# Nanobody substitutions against a ribonuclease P protein

Our target was the ribonuclease P protein component from a Clostridiales bacterium.

Target sequence: MKINTIRENHLFTRTYKKGKTSVQKPLVVYFLKDSRRSTGLRVGLTVNKKLGGAVERNRVRRILREAFRTIVLAYPELQQSGGLMIIVARSAAFGSQVKTQDMTVALKRALENLGLV

Starting nanobody, numbered sequentially along the chain: QVQLQESGGGLVQAGGSLKLSCTASGLTYLILGMGWFRQIARKKREFVASILEGGGNINYLDSVKGRFIISRDDAKNTLYLQMNSLKPEDTAVYYCAASDRGYYITSESDFDYWGQGTQVTVSS

Predicted structure:
Amino acid sequence: MKINTIRENHLFTRTYKKGKTSVQKPLVVYFLKDSRRSTGLRVGLTVNKKLGGAVERNRVRRILREAFRTIVLAYPELQQSGGLMIIVARSAAFGSQVKTQDMTVALKRALENLGLV
Amino acid sequence: QVQLQESGGGLVQAGGSLKLSCTASGLTYLILGMGWFRQIARKKREFVASILEGGGNINYLDSVKGRFIISRDDAKNTLYLQMNSLKPEDTAVYYCAASDRGYYITSESDFDYWGQGTQVTVSS
């Protein structure tokens, strides 16, 4: 399974500024619809470096990636949503008991609130 | 879901300083952005400053840039506004506001939760 990523800073900025938002305790999702994008969804997974050290941030980033893969496997039509999505880990994601399953539940809720799944 | 309470208003001489505080309670995890608005007598409420959780994406009204400093302490769910070099035209009721929107929140309609306001009076 391939996940198309956002690499360009201006696309992050645009998605943050113009996207719809769904807030969950351990994460927030920003989504900016762009029906001109025939290539489907592009995704950025981010972790604020103020929230933890490099090892902790890498663990949380991995958990986010795994949660997103789980959701895409369950809802493959999500990749056809045409647009830009940023998934941001919040401080609660750094709790010692937070696992991929917890992030997956939160991510699914956020996507439901945005009408994407 | 979220309640906001301002404090720190009062009377101050022109050129003086005040620090406003705003404490959030309730479902505070919903808050991504916070800001200050002010209402000068007989005018519409106007944007003063905003800040995103984690301290990013700070915006200011042009007329307060360099004089006012917004900050927040996310652990205490508290928003601050340090107001320096105060002028009589800064006299207003200052309102704390919070938003579940993440970025570029400068319009009154971008904010979902509001405090009751605190009076700031700057004398000549």

Every structure and outcome here was computed, and none was measured.

## 1. Y29D and G54F

We began with Y29D in CDR1 and G54F in CDR2, and the variant scored far below the starting design, our first template. The binder's Tyr29 had rested against the target's Gln24 and Lys25, with a backbone hydrogen bond to Arg90, while its Gly54 only grazed the target's Lys50. The variant could not be placed reliably on the target. Losing one aromatic ring or making room for another might have been responsible, but we could not separate the two.

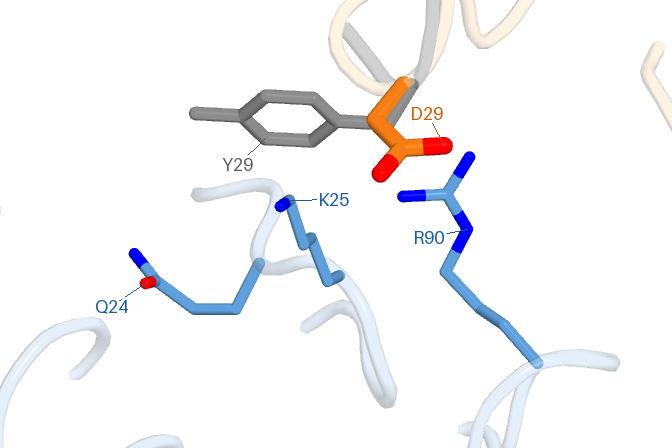
Y29D, laid onto the template's pose near the target's Gln24, Lys25 and Arg90, with the old side chain gray, the new one orange and target residues blue. Here and below, any dashes link polar atoms that lie close in one sampled model; the description keeps to bonds found in a majority of the models.

## 2. L32I and D100N

Next came L32I in CDR1 and D100N in CDR3, which together were predicted to strengthen binding. The binder's Leu32 had leaned on the target's Val23, and isoleucine, which branches closer to the backbone, reached Arg90 as well. At binder position 100, aspartate had skimmed the target's Thr21 and Val23, whereas asparagine, whose amide can donate as well as accept, hydrogen-bonded to Thr21.

Other binder residues joined in. The Ile31 backbone bonded to the target's Arg90, Arg101 bonded to the backbone of its Lys17, and Tyr104 met its Tyr16. Either substitution could have contributed, and both went into the template.

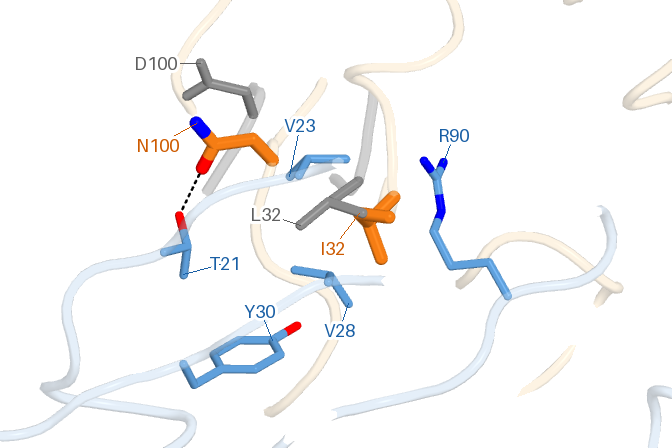
L32I and D100N, with the target's Thr21, Val23, Val28, Tyr30 and Arg90.

## 3. L30D

For L30D in CDR1, the predicted effect was negative. Leucine and aspartate alike made only glancing contact with the target's Val23, so the visible losses lay elsewhere: the binder's Ile31 gave up its backbone bond to Arg90, and its Tyr104 left the target's Tyr16. Perhaps the leucine helped hold the loop in shape. We kept the template.

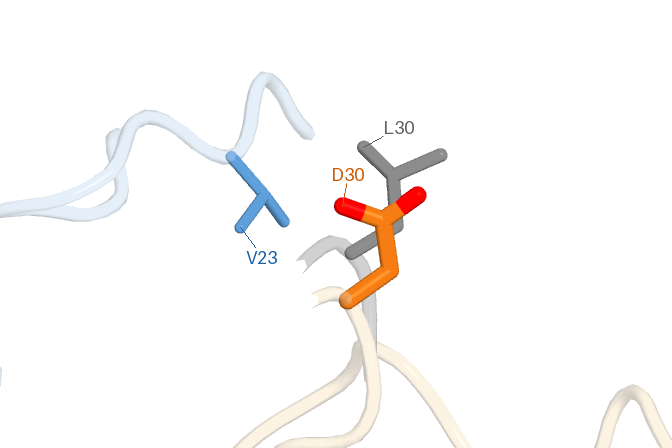
L30D beside the target's Val23.

## 4. G54E and G56Q

Turning to CDR2, the pair G54E and G56Q scored above the template. The binder's Gly54 had no consistent contact, but Glu54 lay against the target's Leu51 and made a backbone hydrogen bond to Lys50. The binder's Gly56 had only brushed Lys50, while Gln56 hydrogen-bonded to the target's Asn48.

Longer polar side chains plausibly let this loop engage a surface that glycine could hardly reach. An acid also suits a basic neighborhood, though Glu54 showed no salt bridge. In CDR3, Tyr103 picked up the target's Lys17, while Tyr104 lost Thr13 and Tyr16. Both substitutions were carried forward, with their separate contributions unknown.

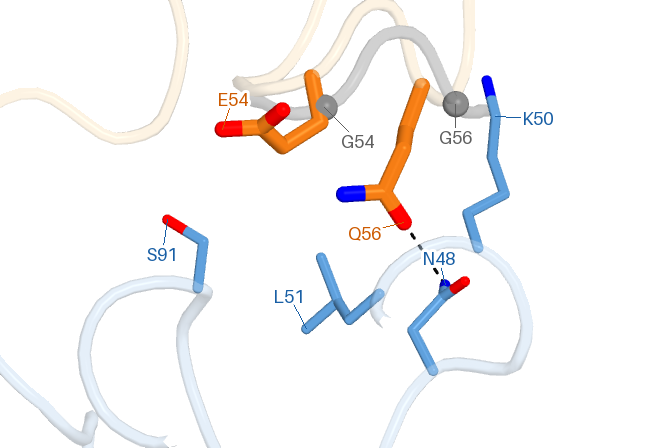
G54E and G56Q, with the target's Asn48, Lys50, Leu51 and Ser91.

## 5. Y29D

On its own, Y29D was predicted to weaken binding. The binder's Asp29 kept the backbone bond to the target's Arg90, but lost the tyrosine's packing against Gln24 and Lys25. You might expect an acid to pair with that lysine, yet no such pairing appeared, which suggests that the ring's broad surface mattered more than charge.

The binder's Tyr103 also left the target's Lys17. New contacts from CDR2 to the target's Lys50, Leu51 and Ser91 did not compensate, and the template stood.

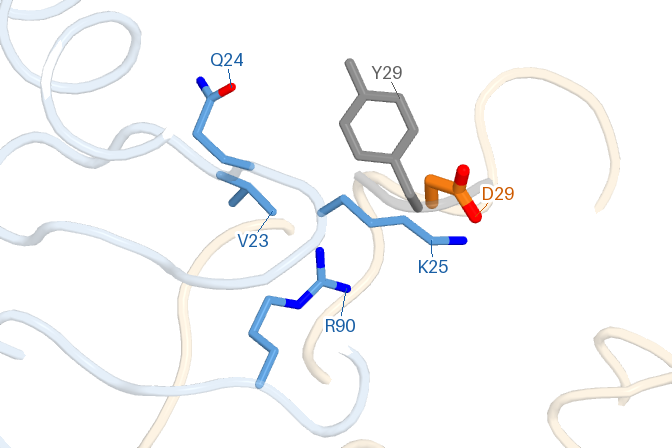
Y29D, with the target's Val23, Gln24, Lys25 and Arg90.

## 6. Y29D and L30D

Combining Y29D with L30D was predicted to be severely damaging. In the template, these binder positions packed against the target's Gln24 and Lys25, bonded to Arg90 and skirted Val23. With adjacent aspartates, no dependable binding pose emerged, so there were no new contacts to inspect. Each substitution had already been unfavorable alone, and their costs may have compounded. Neither was kept.

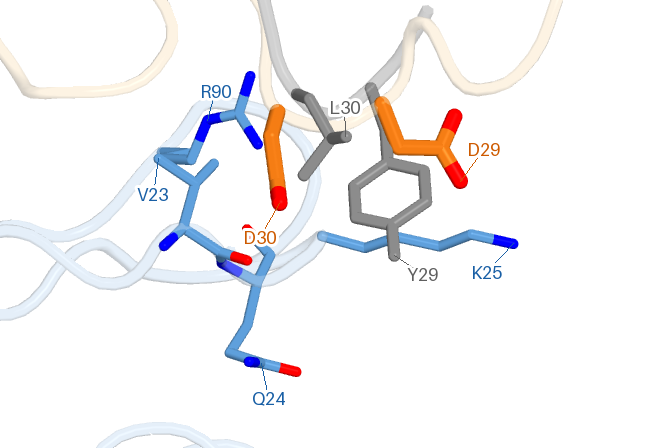
Y29D and L30D, laid onto the template's pose near the target's Val23, Gln24, Lys25 and Arg90.

## 7. L30M and R101I

With L30M in CDR1 and R101I in CDR3, the variant fell far below the template. The binder's Met30 grazed the target's Val23, just as leucine had. Its Arg101 had been in light contact with the target's Lys17, Thr21 and Tyr30, and Ile101 was in equally light contact with Tyr16 and Tyr30. The binder's Gly55 even gained a backbone bond to the target's Lys50.

These contacts did not explain so large a drop. Isoleucine lacks arginine's reach and hydrogen-bond donors, but the methionine could also have been costly. We left both behind.

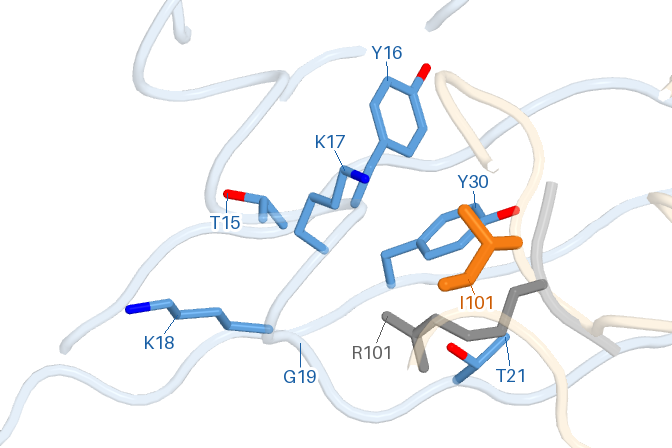
R101I, with target residues including Tyr16, Lys17, Gly19, Thr21 and Tyr30.

## 8. L30K and N100Y

The predicted effect of L30K in CDR1 with N100Y in CDR3 was strongly negative. In this template's model, the binder's Leu30 and Asn100 both sat loosely by the target's Val23, with Asn100 also near Thr21. The variant's placement was too uncertain to interpret. A bulky ring may have crowded that spot, or lysine may have disturbed CDR1. The template was unchanged.

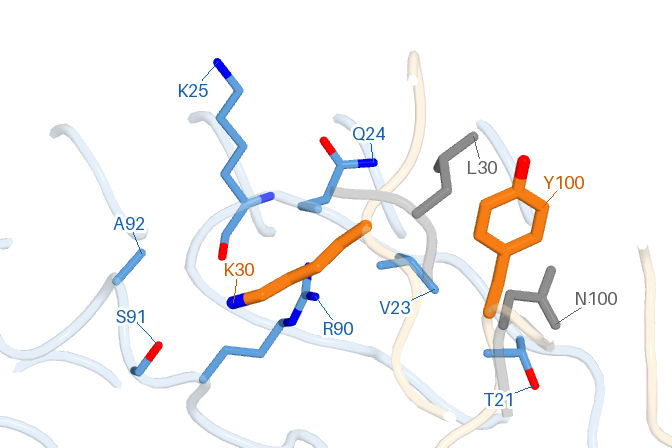
N100Y and L30K, laid onto the template's pose near target residues including Thr21, Val23 and Arg90.

## 9. D112K

D112K, a charge reversal in CDR3, was predicted to be advantageous. Neither aspartate nor lysine made lasting contact with the target. Elsewhere, the binder's Glu54 settled against the target's Ser91, and its Asn100 recovered the hydrogen bond to Thr21. Simple charge attraction was an unlikely explanation, since this target is already rich in basic residues. An indirect effect on loop shape seemed more plausible. This variant became the template.

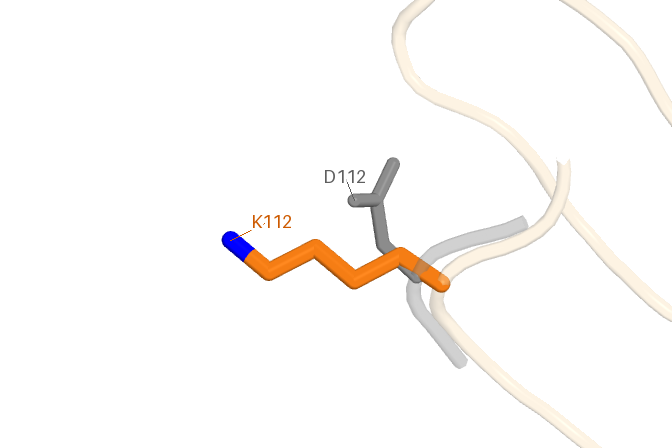
D112K, with no target residue close enough to be drawn.

## 10. Y29D and N57L

Pairing Y29D with N57L in CDR2 was predicted to weaken binding greatly. The binder's Asp29 again held the backbone bond to the target's Arg90 while losing Gln24 and Lys25. Position 57 had no stable contact with either side chain. In CDR3, Tyr104 took over the target's Thr13 and Lys17 from Tyr103. The missing ring at position 29 was the likelier cause, though this pair could not establish that. We retained the template.

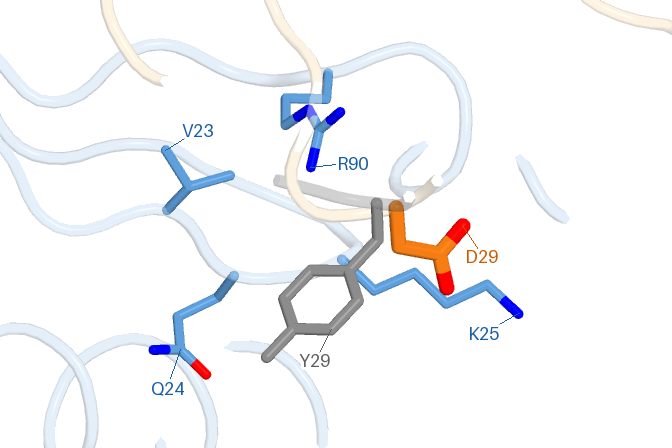
Y29D, with the target's Val23, Gln24, Lys25 and Arg90.

## 11. L30D

Tried alone on this template, L30D scored below it. Binder position 30 remained at the fringe of the target's Val23, but the neighboring Tyr29 lost the target's Lys25 and gained Val23. As before, the visible changes involved other residues, consistent with leucine supporting the arrangement of CDR1. Leu30 stayed.

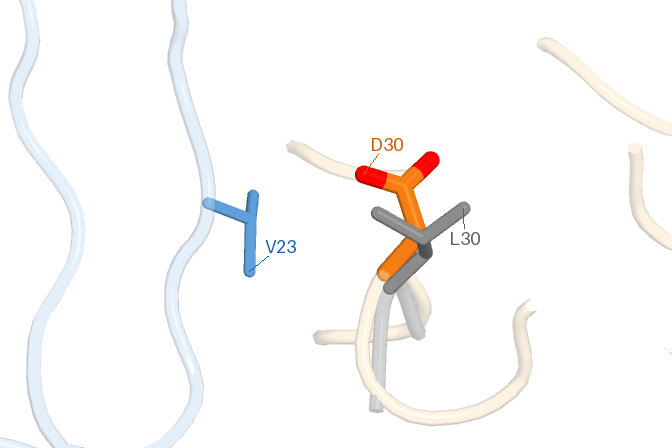
L30D next to the target's Val23.

## 12. Y29D

Y29D by itself now had a large negative predicted effect. The backbone bond to the target's Arg90 survived, and the packing against Gln24 and Lys25 did not. Over in CDR3, Asn100 lost its bond to the target's Thr21, and Tyr103 lost Lys17. So this substitution was enough for a large drop without N57L, perhaps because the ring helped seat the whole binder. Tyr29 remained in the template.

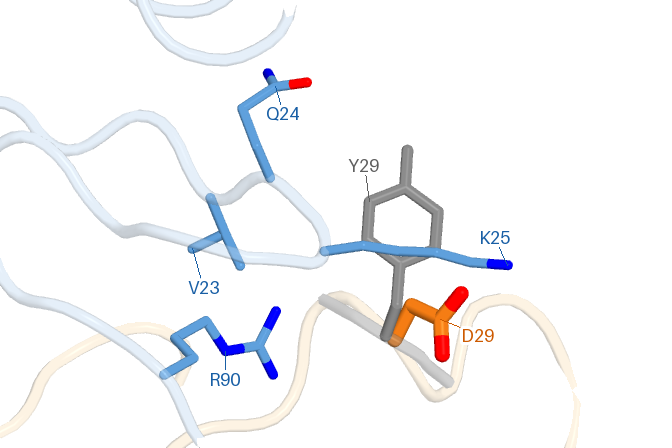
Y29D among the target's Val23, Gln24, Lys25 and Arg90.

## 13. Y103K

In CDR3, Y103K was predicted to be damaging. The binder's Tyr103 had spanned Thr13, Tyr16 and Lys17 on a target helix, and lysine held only Tyr16. The binder's Tyr104 partly filled in, packing against Thr13 and Tyr16 and hydrogen-bonding to Thr13, while its Tyr29 lost the target's Gln24. A flexible, positive side chain was probably a poor replacement for a flat ring beside the target's Lys17. We did not adopt it.

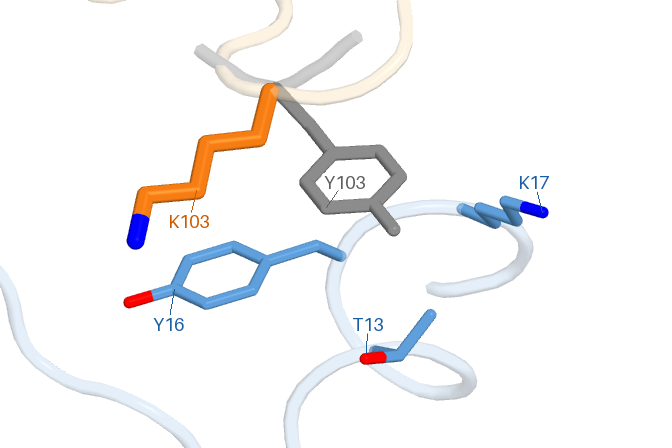
Y103K, with the target's Thr13, Tyr16 and Lys17.

## 14. Y29D and L30D

Together on this template, Y29D and L30D scored far below it. The binder's Asp29 merely brushed the target's Val23 and Arg90, having lost both the tyrosine's packing and its backbone bond. Asp30 moved closer to Val23 than leucine had been, a poor chemical match for a carboxylate. The binder's Ile31 also lost its bond to Arg90, and Tyr103 left the target's Lys17. CDR1 appeared to have slipped, and the template stood.

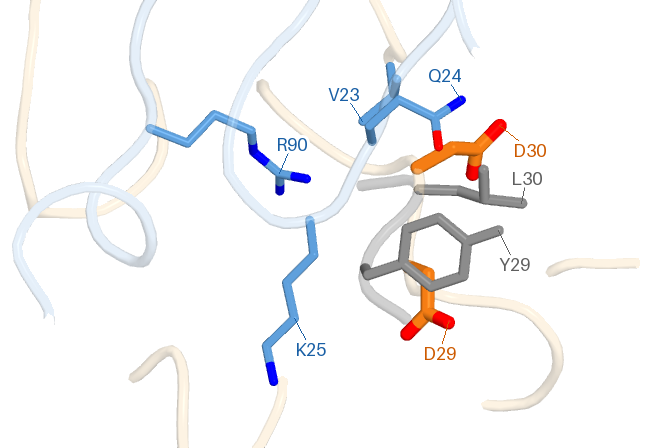
Y29D and L30D, with the target's Val23, Gln24, Lys25 and Arg90.

## 15. L30D and L52H

L30D with L52H in CDR2 was predicted to weaken binding. Binder position 30 still only skimmed the target's Val23, and position 52 had no regular contact before or after. The binder's Tyr103 traded the target's Thr13 and Lys17 for Tyr30, its Tyr104 gained Thr13 and Tyr16, and its Glu54 left Ser91. Because L30D alone had also been unfavorable, the histidine's role remained unclear. Neither was carried forward.

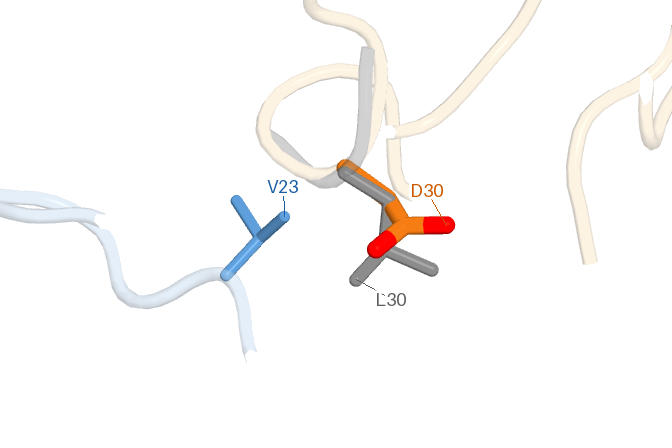
L30D near the target's Val23.

## The best design

The best design was variant 9, carrying L32I, G54E, G56Q, D100N and D112K. It scored far above the start, with a confidently predicted interface.

Final sequence: QVQLQESGGGLVQAGGSLKLSCTASGLTYLIIGMGWFRQIARKKREFVASILEEGQNINYLDSVKGRFIISRDDAKNTLYLQMNSLKPEDTAVYYCAASNRGYYITSESDFKYWGQGTQVTVSS

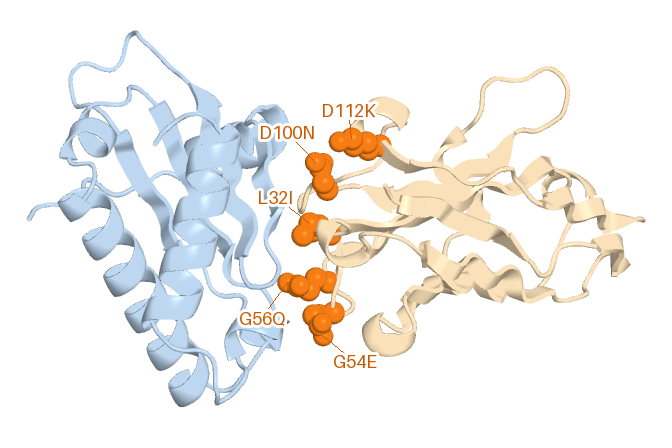
The whole final complex, with the target pale blue, the binder pale orange and side chains that differ from the start as orange spheres.

## What this target wants

In CDR1, the predictions favored an aromatic Tyr29 against the target's Gln24 and Lys25, and a hydrophobic Ile32 against Val23 and Arg90. That arginine was a hub, also bonding to the backbones of binder residues 29 and 31 and forming a salt bridge with the binder's Glu53.

In CDR2, they favored longer polar side chains, tested as a pair: Glu54 at the target's Leu51 and Ser91, and Gln56 at Asn48. The backbones of binder residues 54 and 55 held the target's Lys50.

In CDR3, the favored design had a small amide, Asn100, bonded to the target's Thr21, and a long donor, Arg101, reaching the backbone of Tyr16, Lys17 and Gly19. The binder's Gly102 backbone bonded to the target's Tyr30, and the Tyr103 ring covered Thr13, Tyr16 and Lys17. Away from the interface, lysine was preferred to aspartate at binder position 112.

The predictions argued against aspartate at binder position 29 or 30 and lysine at 103, and more tentatively against G54F, R101I and N100Y, each seen only in a pair. Above all, they favored keeping the binder's Tyr29, Leu30 and Tyr103: even on this basic target, an added acid was no substitute for a well-placed ring.